Designing a minibinder for a bacterial methyltransferase

The starting design is a 94-residue minibinder set against a bacterial nucleotide-binding methyltransferase.

Target: MHHFLKANGTFIFSIEHPVFTAEGSQDFIYDEDGNIISFPVDHYFDSGKRTVHFLGQDMTKYHRTITQYFESLRQNGFRVDQLKEPTPGEEMQDIPGMRDEFRRPMMLIFSATNIK

Starting binder: SDLDLSIRISKEGGKVSKIEIRFIIDDDVVVDVGFPPGNITPEFAVNYLIYIFERALKEILLARKNYDEEKFKELLEELKKNKDDILEELKNKN

Predicted complex (target, then binder):
Amino acid sequence: MHHFLKANGTFIFSIEHPVFTAEGSQDFIYDEDGNIISFPVDHYFDSGKRTVHFLGQDMTKYHRTITQYFESLRQNGFRVDQLKEPTPGEEMQDIPGMRDEFRRPMMLIFSATNIK
Amino acid sequence: SDLDLSIRISKEGGKVSKIEIRFIIDDDVVVDVGFPPGNITPEFAVNYLIYIFERALKEILLARKNYDEEKFKELLEELKKNKDDILEELKNKN
């Protein structure tokens, strides 16, 4: 159930980072030994549907640019106050897979104020 | 003022597609942060969500200047209390 914020209320939310969603696969490129080469970013300005292959199944996800998210918030009466691109802390680097999070951003967090 | 905390695990085709944490403080603050599981372990997902909550969200709320440390500590403790339940649900894909 969605609650409306009061005037000057704070709205903090996350999206899948546009860097993460742009190409569509949401996978690294690996060499033949299984080492990460890079994370692909492509078709960034072609917003819309993406198909992600996830544990043997297809999922529909959507890609939008950072500008599109920002302007949508402004057009709906929000002022964007902060962005955060979180990375794992140093204490988490020994958890399998955690170091790979420094190779590309997965999440983007908006902090906004309802100004309408 | 009541603390509303909810944790939602979304599934698509029997597989986890999203983990969302939502909380509301007195209709003044609405937080809706999700983690999209992928080729990651359940342990990775749970620990990273706790870290995001404890670090990134705290920093954002402090910048707002009416940060309520007692309320935030309650939220964090509730999340940590549910850690094993969240982990079990991620491992048991029905």

The binder's third strand pairs with the target strand carrying T10, I12 and S14 through backbone hydrogen bonds. Its first helix lies alongside, reaching from the target's G97, M98 and E101, past P88, to K84 and I12. Every structure and binding effect here comes from calculation, with none measured in the laboratory.

Mutations are always in the binder. Each trial modifies the working design, meaning the best so far, and is compared with it.

Trial 1. Q: Does K15→M/L61→F/A63→H do anything to predicted binding at all? A: Not really, it's about neutral. On the second strand, M15 keeps lysine's contact with the target's L55 and adds F54 and Q57. On the helix, F61 rests on target I12 as leucine did, and H63 settles against Q82, which alanine only grazed. The added contact brings no clear benefit, so the working design stays.

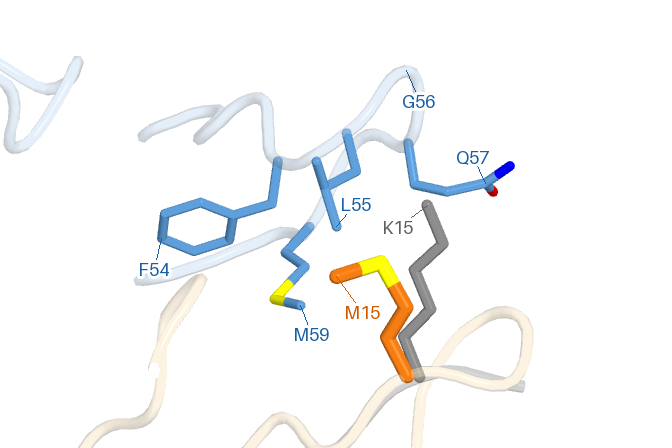
K15→M near target F54, L55 and Q57, with the old side chain gray, the new one orange and target residues blue. Each close-up shows one of several predicted models, with close polar atoms joined by dashes; the text counts only contacts that most of the models share.

Trial 2. Q: Where does the L61→T/R64→T variant land relative to the working design? A: About on par in predicted binding. T61 only brushes the target's I12, and T64, in the loop after the helix, gives up arginine's hydrogen bond to target T10. New contacts elsewhere, including binder L57 against target I109, may compensate. Neither mutation is kept.

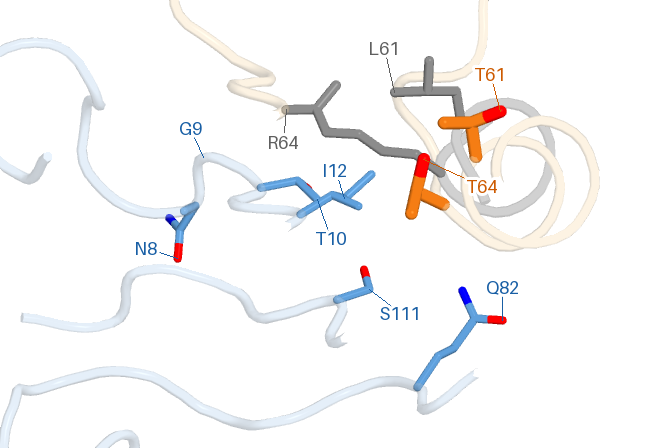
L61→T and R64→T near target T10 and I12.

Trial 3. Q: What binding outcome is expected from F44→M? A: Likely comparable to the working design. Methionine at this early helix position keeps the target's G97 and M98 but no longer reaches E101. A flexible nonpolar chain seems to serve about as well as the phenyl ring, and F44 remains.

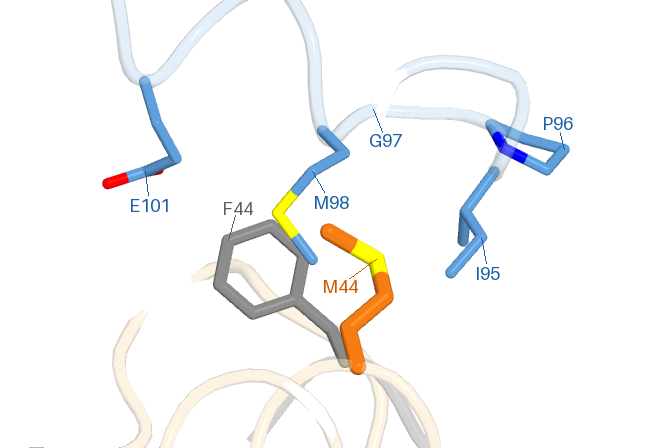
F44→M beside target G97, M98 and E101.

Trial 4. Q: Does R22→P/V29→F/L57→F affect predicted binding? A: Yes, it weakens it, and the binder can no longer be placed reliably. Previously R22 hydrogen-bonded to the backbone of target M1, V29 rested on T10, and L57 skimmed I12. Proline lacks the backbone NH used in strand pairing and could disturb the second strand, though either new ring might also crowd its surroundings. All three are dropped.

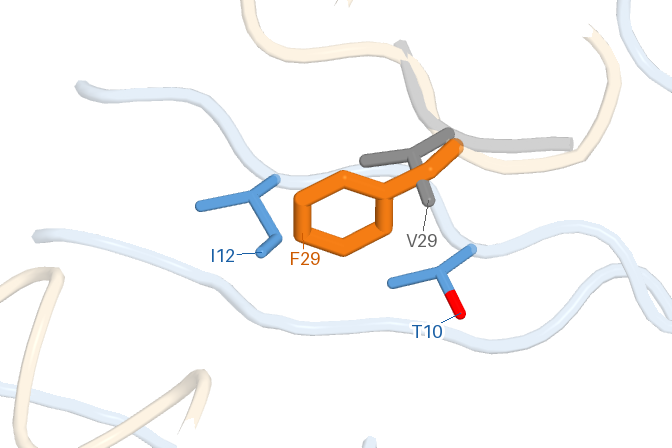
V29→F beside target T10 and I12.

Trial 5. Q: Where does Y51→L/A63→Q land against the working design? A: Far above it in predicted binding. Tyrosine in mid-helix lay on the target's P88, G89 and M92, whereas leucine fits along P86, T87 and P88 while keeping M92. Q63 reaches far enough to hydrogen-bond to target Q82. A branched nonpolar chain plausibly suits the proline-rich loop, but the mutations arrive together and share the credit. Both enter the working design.

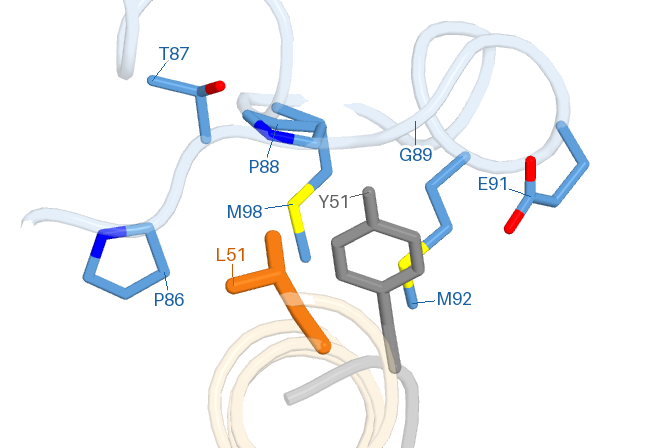
Y51→L against target P86, T87, P88 and M92.

Trial 6. Q: What is the binding forecast for N47→E/Y48→F/Q63→A? A: Likely impaired relative to the working design. On the helix, E47 keeps the target's I95 but loses M92, and F48 keeps M98, E101 and M107 but loses M106. A63 cannot make glutamine's hydrogen bond to Q82. Any of these losses could contribute, and the set is discarded.

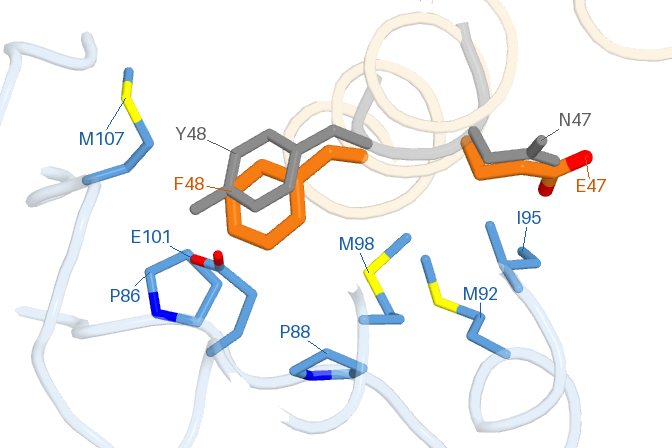
N47→E and Y48→F near target M92, I95, M98, E101 and M107.

Trial 7. Q: Does L51→F make any difference to predicted binding? A: Yes, it weakens it greatly. The ring loses the target's P86 and takes up G89, much like the original tyrosine, while binder N47 loses target M92. Both side chains are hydrophobic, so shape probably matters here, with leucine fitting the loop better than a flat ring. L51 stays.

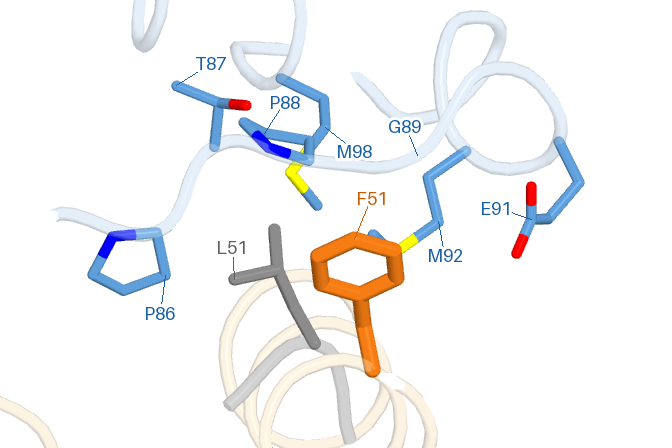
L51→F beside target P86, P88, G89 and M92.

Trial 8. Q: Where does the E54→A/E59→A variant fall relative to the working design? A: Far below it in the predictions. Alanine at helix position 54 removes a negative charge close to the target's E91, which should help in principle. At 59, however, it breaks a salt bridge with K84 and leaves almost no contact in its place. That is the likelier cost, although the pair is not separated. Both glutamates remain.

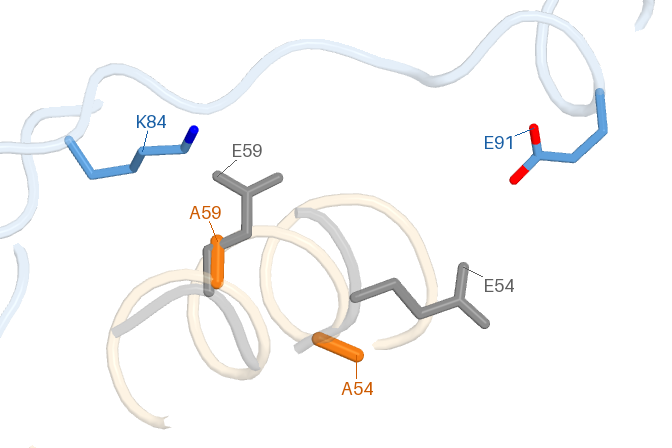
E54→A and E59→A near target E91 and K84.

Trial 9. Q: How is S17→H/L51→R expected to bind? A: Likely much worse than the working design. Position 17, on the second strand, has no lasting target contact with either side chain. R51 forms a salt bridge with the target's E91 and keeps M92, but abandons P86, T87 and P88. The charge pair seems a poor exchange for covering the loop, and the variant is set aside.

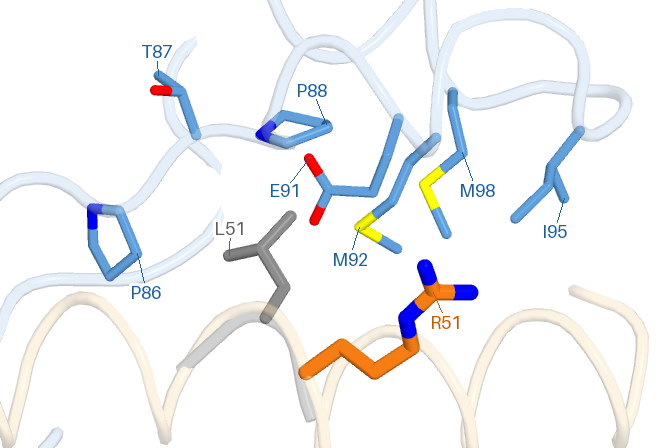
L51→R near target P88, E91 and M92.

Trial 10. Q: Does I60→G do anything to predicted binding? A: Yes, it weakens it sharply. Isoleucine, late in the helix, covers the target's I12, Q82, K84 and S111, while glycine scarcely reaches I12. Removing the side chain probably leaves a gap against the target's strands, and glycine may also loosen the helix. I60 is retained.

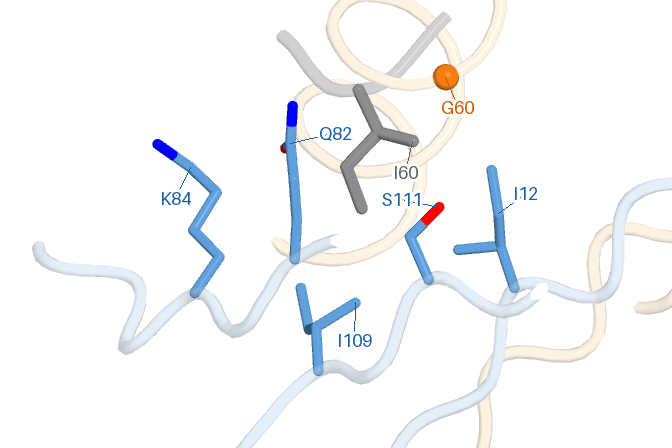
I60→G facing target I12, Q82, K84 and S111.

Trial 11. Q: Where does Y48→A land beside the working design? A: Far below it in predicted binding, with no dependable bound arrangement. The tyrosine had spanned the target's M98, E101, M106 and M107. Methionines pack well around aromatic rings, and a lone methyl group presumably cannot fill that space. Y48 stays.

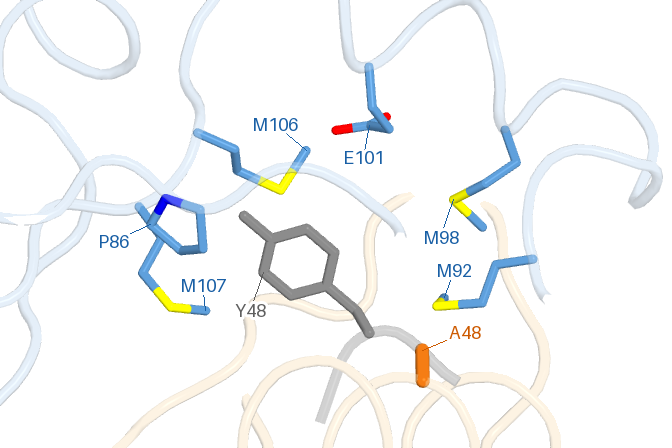
Y48→A among target M98, E101, M106 and M107.

Trial 12. Q: What outcome is expected for binding with F44→H? A: Likely improved relative to the working design. Histidine still lies against the target's M98 and E101, and now hydrogen-bonds to E101, which neither phenylalanine nor methionine can do. A ring with a polar edge appears to suit this boundary between nonpolar and acidic surface. H44 joins the working design.

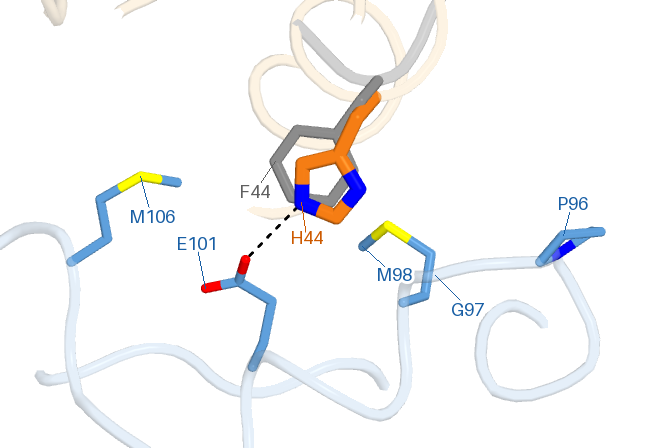
F44→H beside target M98 and E101.

Trial 13. Q: Does R64→L change predicted binding? A: Yes, it weakens it considerably. Leucine touches the target's T10 but cannot hydrogen-bond to it as arginine does. Yet threonine also lost that bond in trial 2, on an earlier design and alongside L61→T, without clear harm. This loop position may prefer a polar residue, but the contacts do not fully explain the drop. R64 is kept.

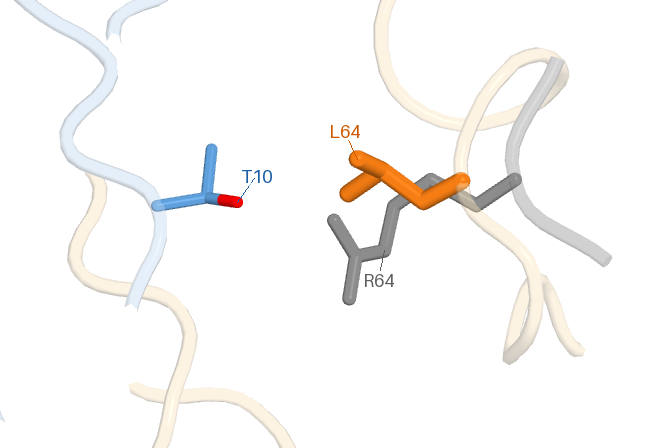
R64→L beside target T10.

Trial 14. Q: Where does the V33→L/G34→Y/I40→Q variant land? A: Roughly level with the working design in predicted binding. On the pairing strand, L33 sits more loosely against the target's F13 and S14, while Y34 preserves the backbone hydrogen bond to S14, which needs no particular side chain. In the following loop, Q40 largely lets go of target M106. The combination is tolerated but not adopted.

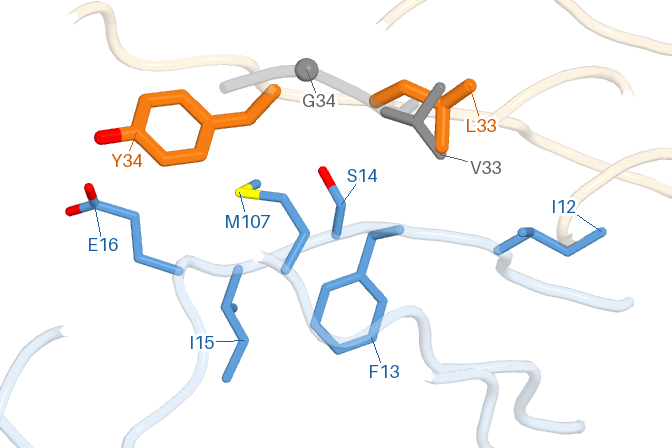
V33→L and G34→Y along target F13, S14 and E16.

Trial 15. Q: What is expected of binding after H44→R/Y48→M/L51→R? A: It is likely to be severely impaired relative to the working design. R44 gains a salt bridge to the target's E101 and a hydrogen bond to the G97 backbone, and R51 pairs with E91. But M48 holds no stable contact, losing tyrosine's packing and its hydrogen bond to the target's M107 backbone, and R51 again leaves the proline loop. The lost packing probably outweighs the new charge pairs. None is carried forward.

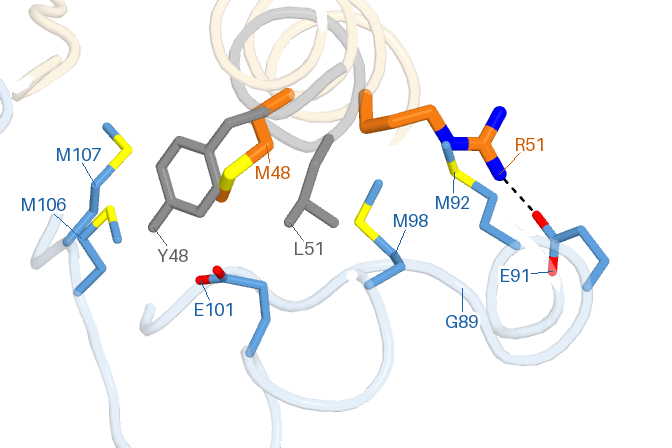
Y48→M and L51→R near target E91, M92, M106 and M107.

Trial 16. Q: Does V30→I/I52→L/E59→L have any effect on predicted binding? A: Yes, it strengthens it. I30 keeps the strand's backbone bonds and adds the target's F4 to its contacts with M1, L5 and F11. On the helix, L52 reaches M107 and I109 where isoleucine had no firm contact. L59 exchanges the K84 salt bridge for packing on I12, Q82, I109 and S111, a replacement alanine did not offer in trial 8. Fuller nonpolar coverage may explain the joint gain, and all three enter the working design.

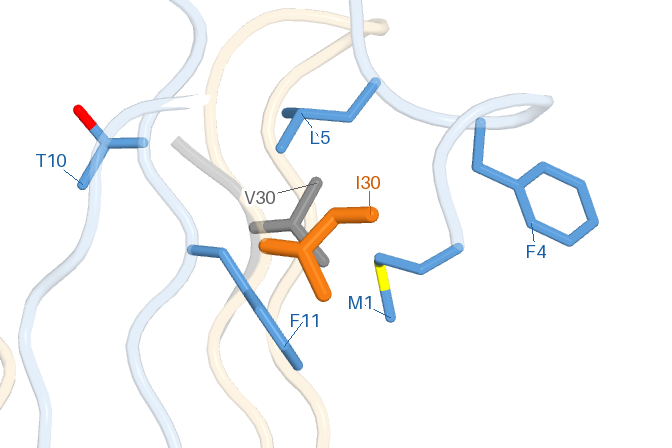
V30→I against target M1, F4, L5 and F11.

Trial 17. Q: Where does D26→A/N47→W land relative to the working design? A: Far below it, and the prediction cannot settle on how the binder sits. D26, in a loop, had no persistent target contact, while N47 lay against the target's M92 and I95. Tryptophan may be too bulky there, though losing the aspartate could instead unsettle the binder's own turn. Neither is kept.

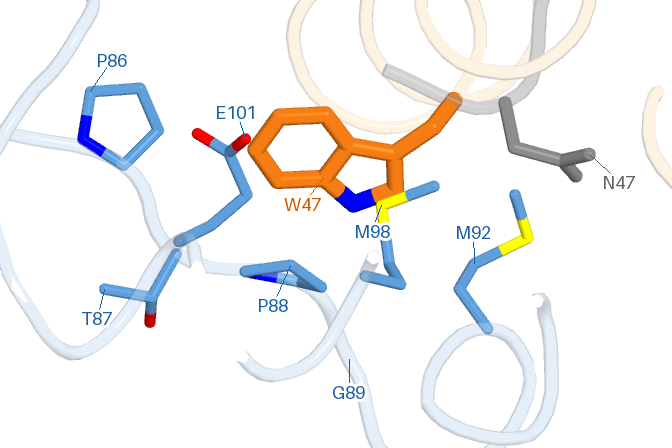
N47→W near target P88, M92 and M98.

The best design overall comes from trial 16 and carries V30→I/F44→H/Y51→L/I52→L/E59→L/A63→Q. It is predicted to bind far better than the start, with a confidently modelled interface.

Final binder: SDLDLSIRISKEGGKVSKIEIRFIIDDDVIVDVGFPPGNITPEHAVNYLILLFERALKLILLQRKNYDEEKFKELLEELKKNKDDILEELKNKN

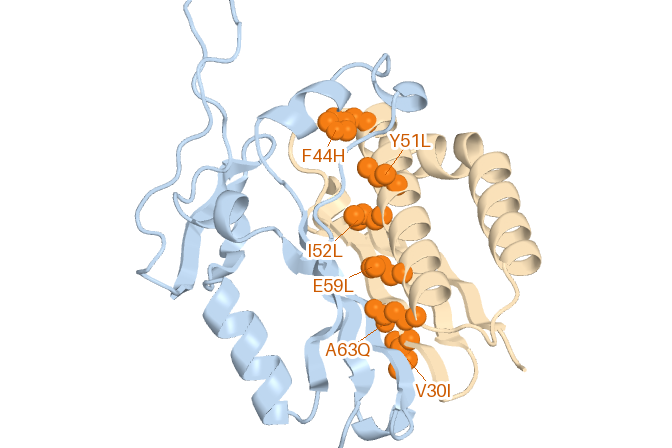
The final complex, with the target pale blue, the binder pale orange and side chains that differ from the start as orange spheres.

The predictions favor a binder that pairs a strand with the target's T10, I12 and S14 and lays a closely fitting helix beside it. That helix relies on tyrosine at 48 among the target's methionines, leucine at 51 against P86 to P88, and a substantial nonpolar side chain, such as isoleucine, at 60. Isoleucine at 30 and leucines at 52 and 59 are favored as a group, covering the target's F4, M107, I109 and I12.

At the edges, the predictions favor hydrogen-bonding side chains: histidine at 44 for the target's E101, arginine at 64 for T10 and, less certainly, glutamine at 63 near Q82 and S111. They argue against stripping positions 48 or 60, putting an aromatic ring at 51, or using leucine at 64. Combined trials also warn against tryptophan at 47, proline in the second strand, and arginine at 51, where a salt bridge comes at the expense of close packing.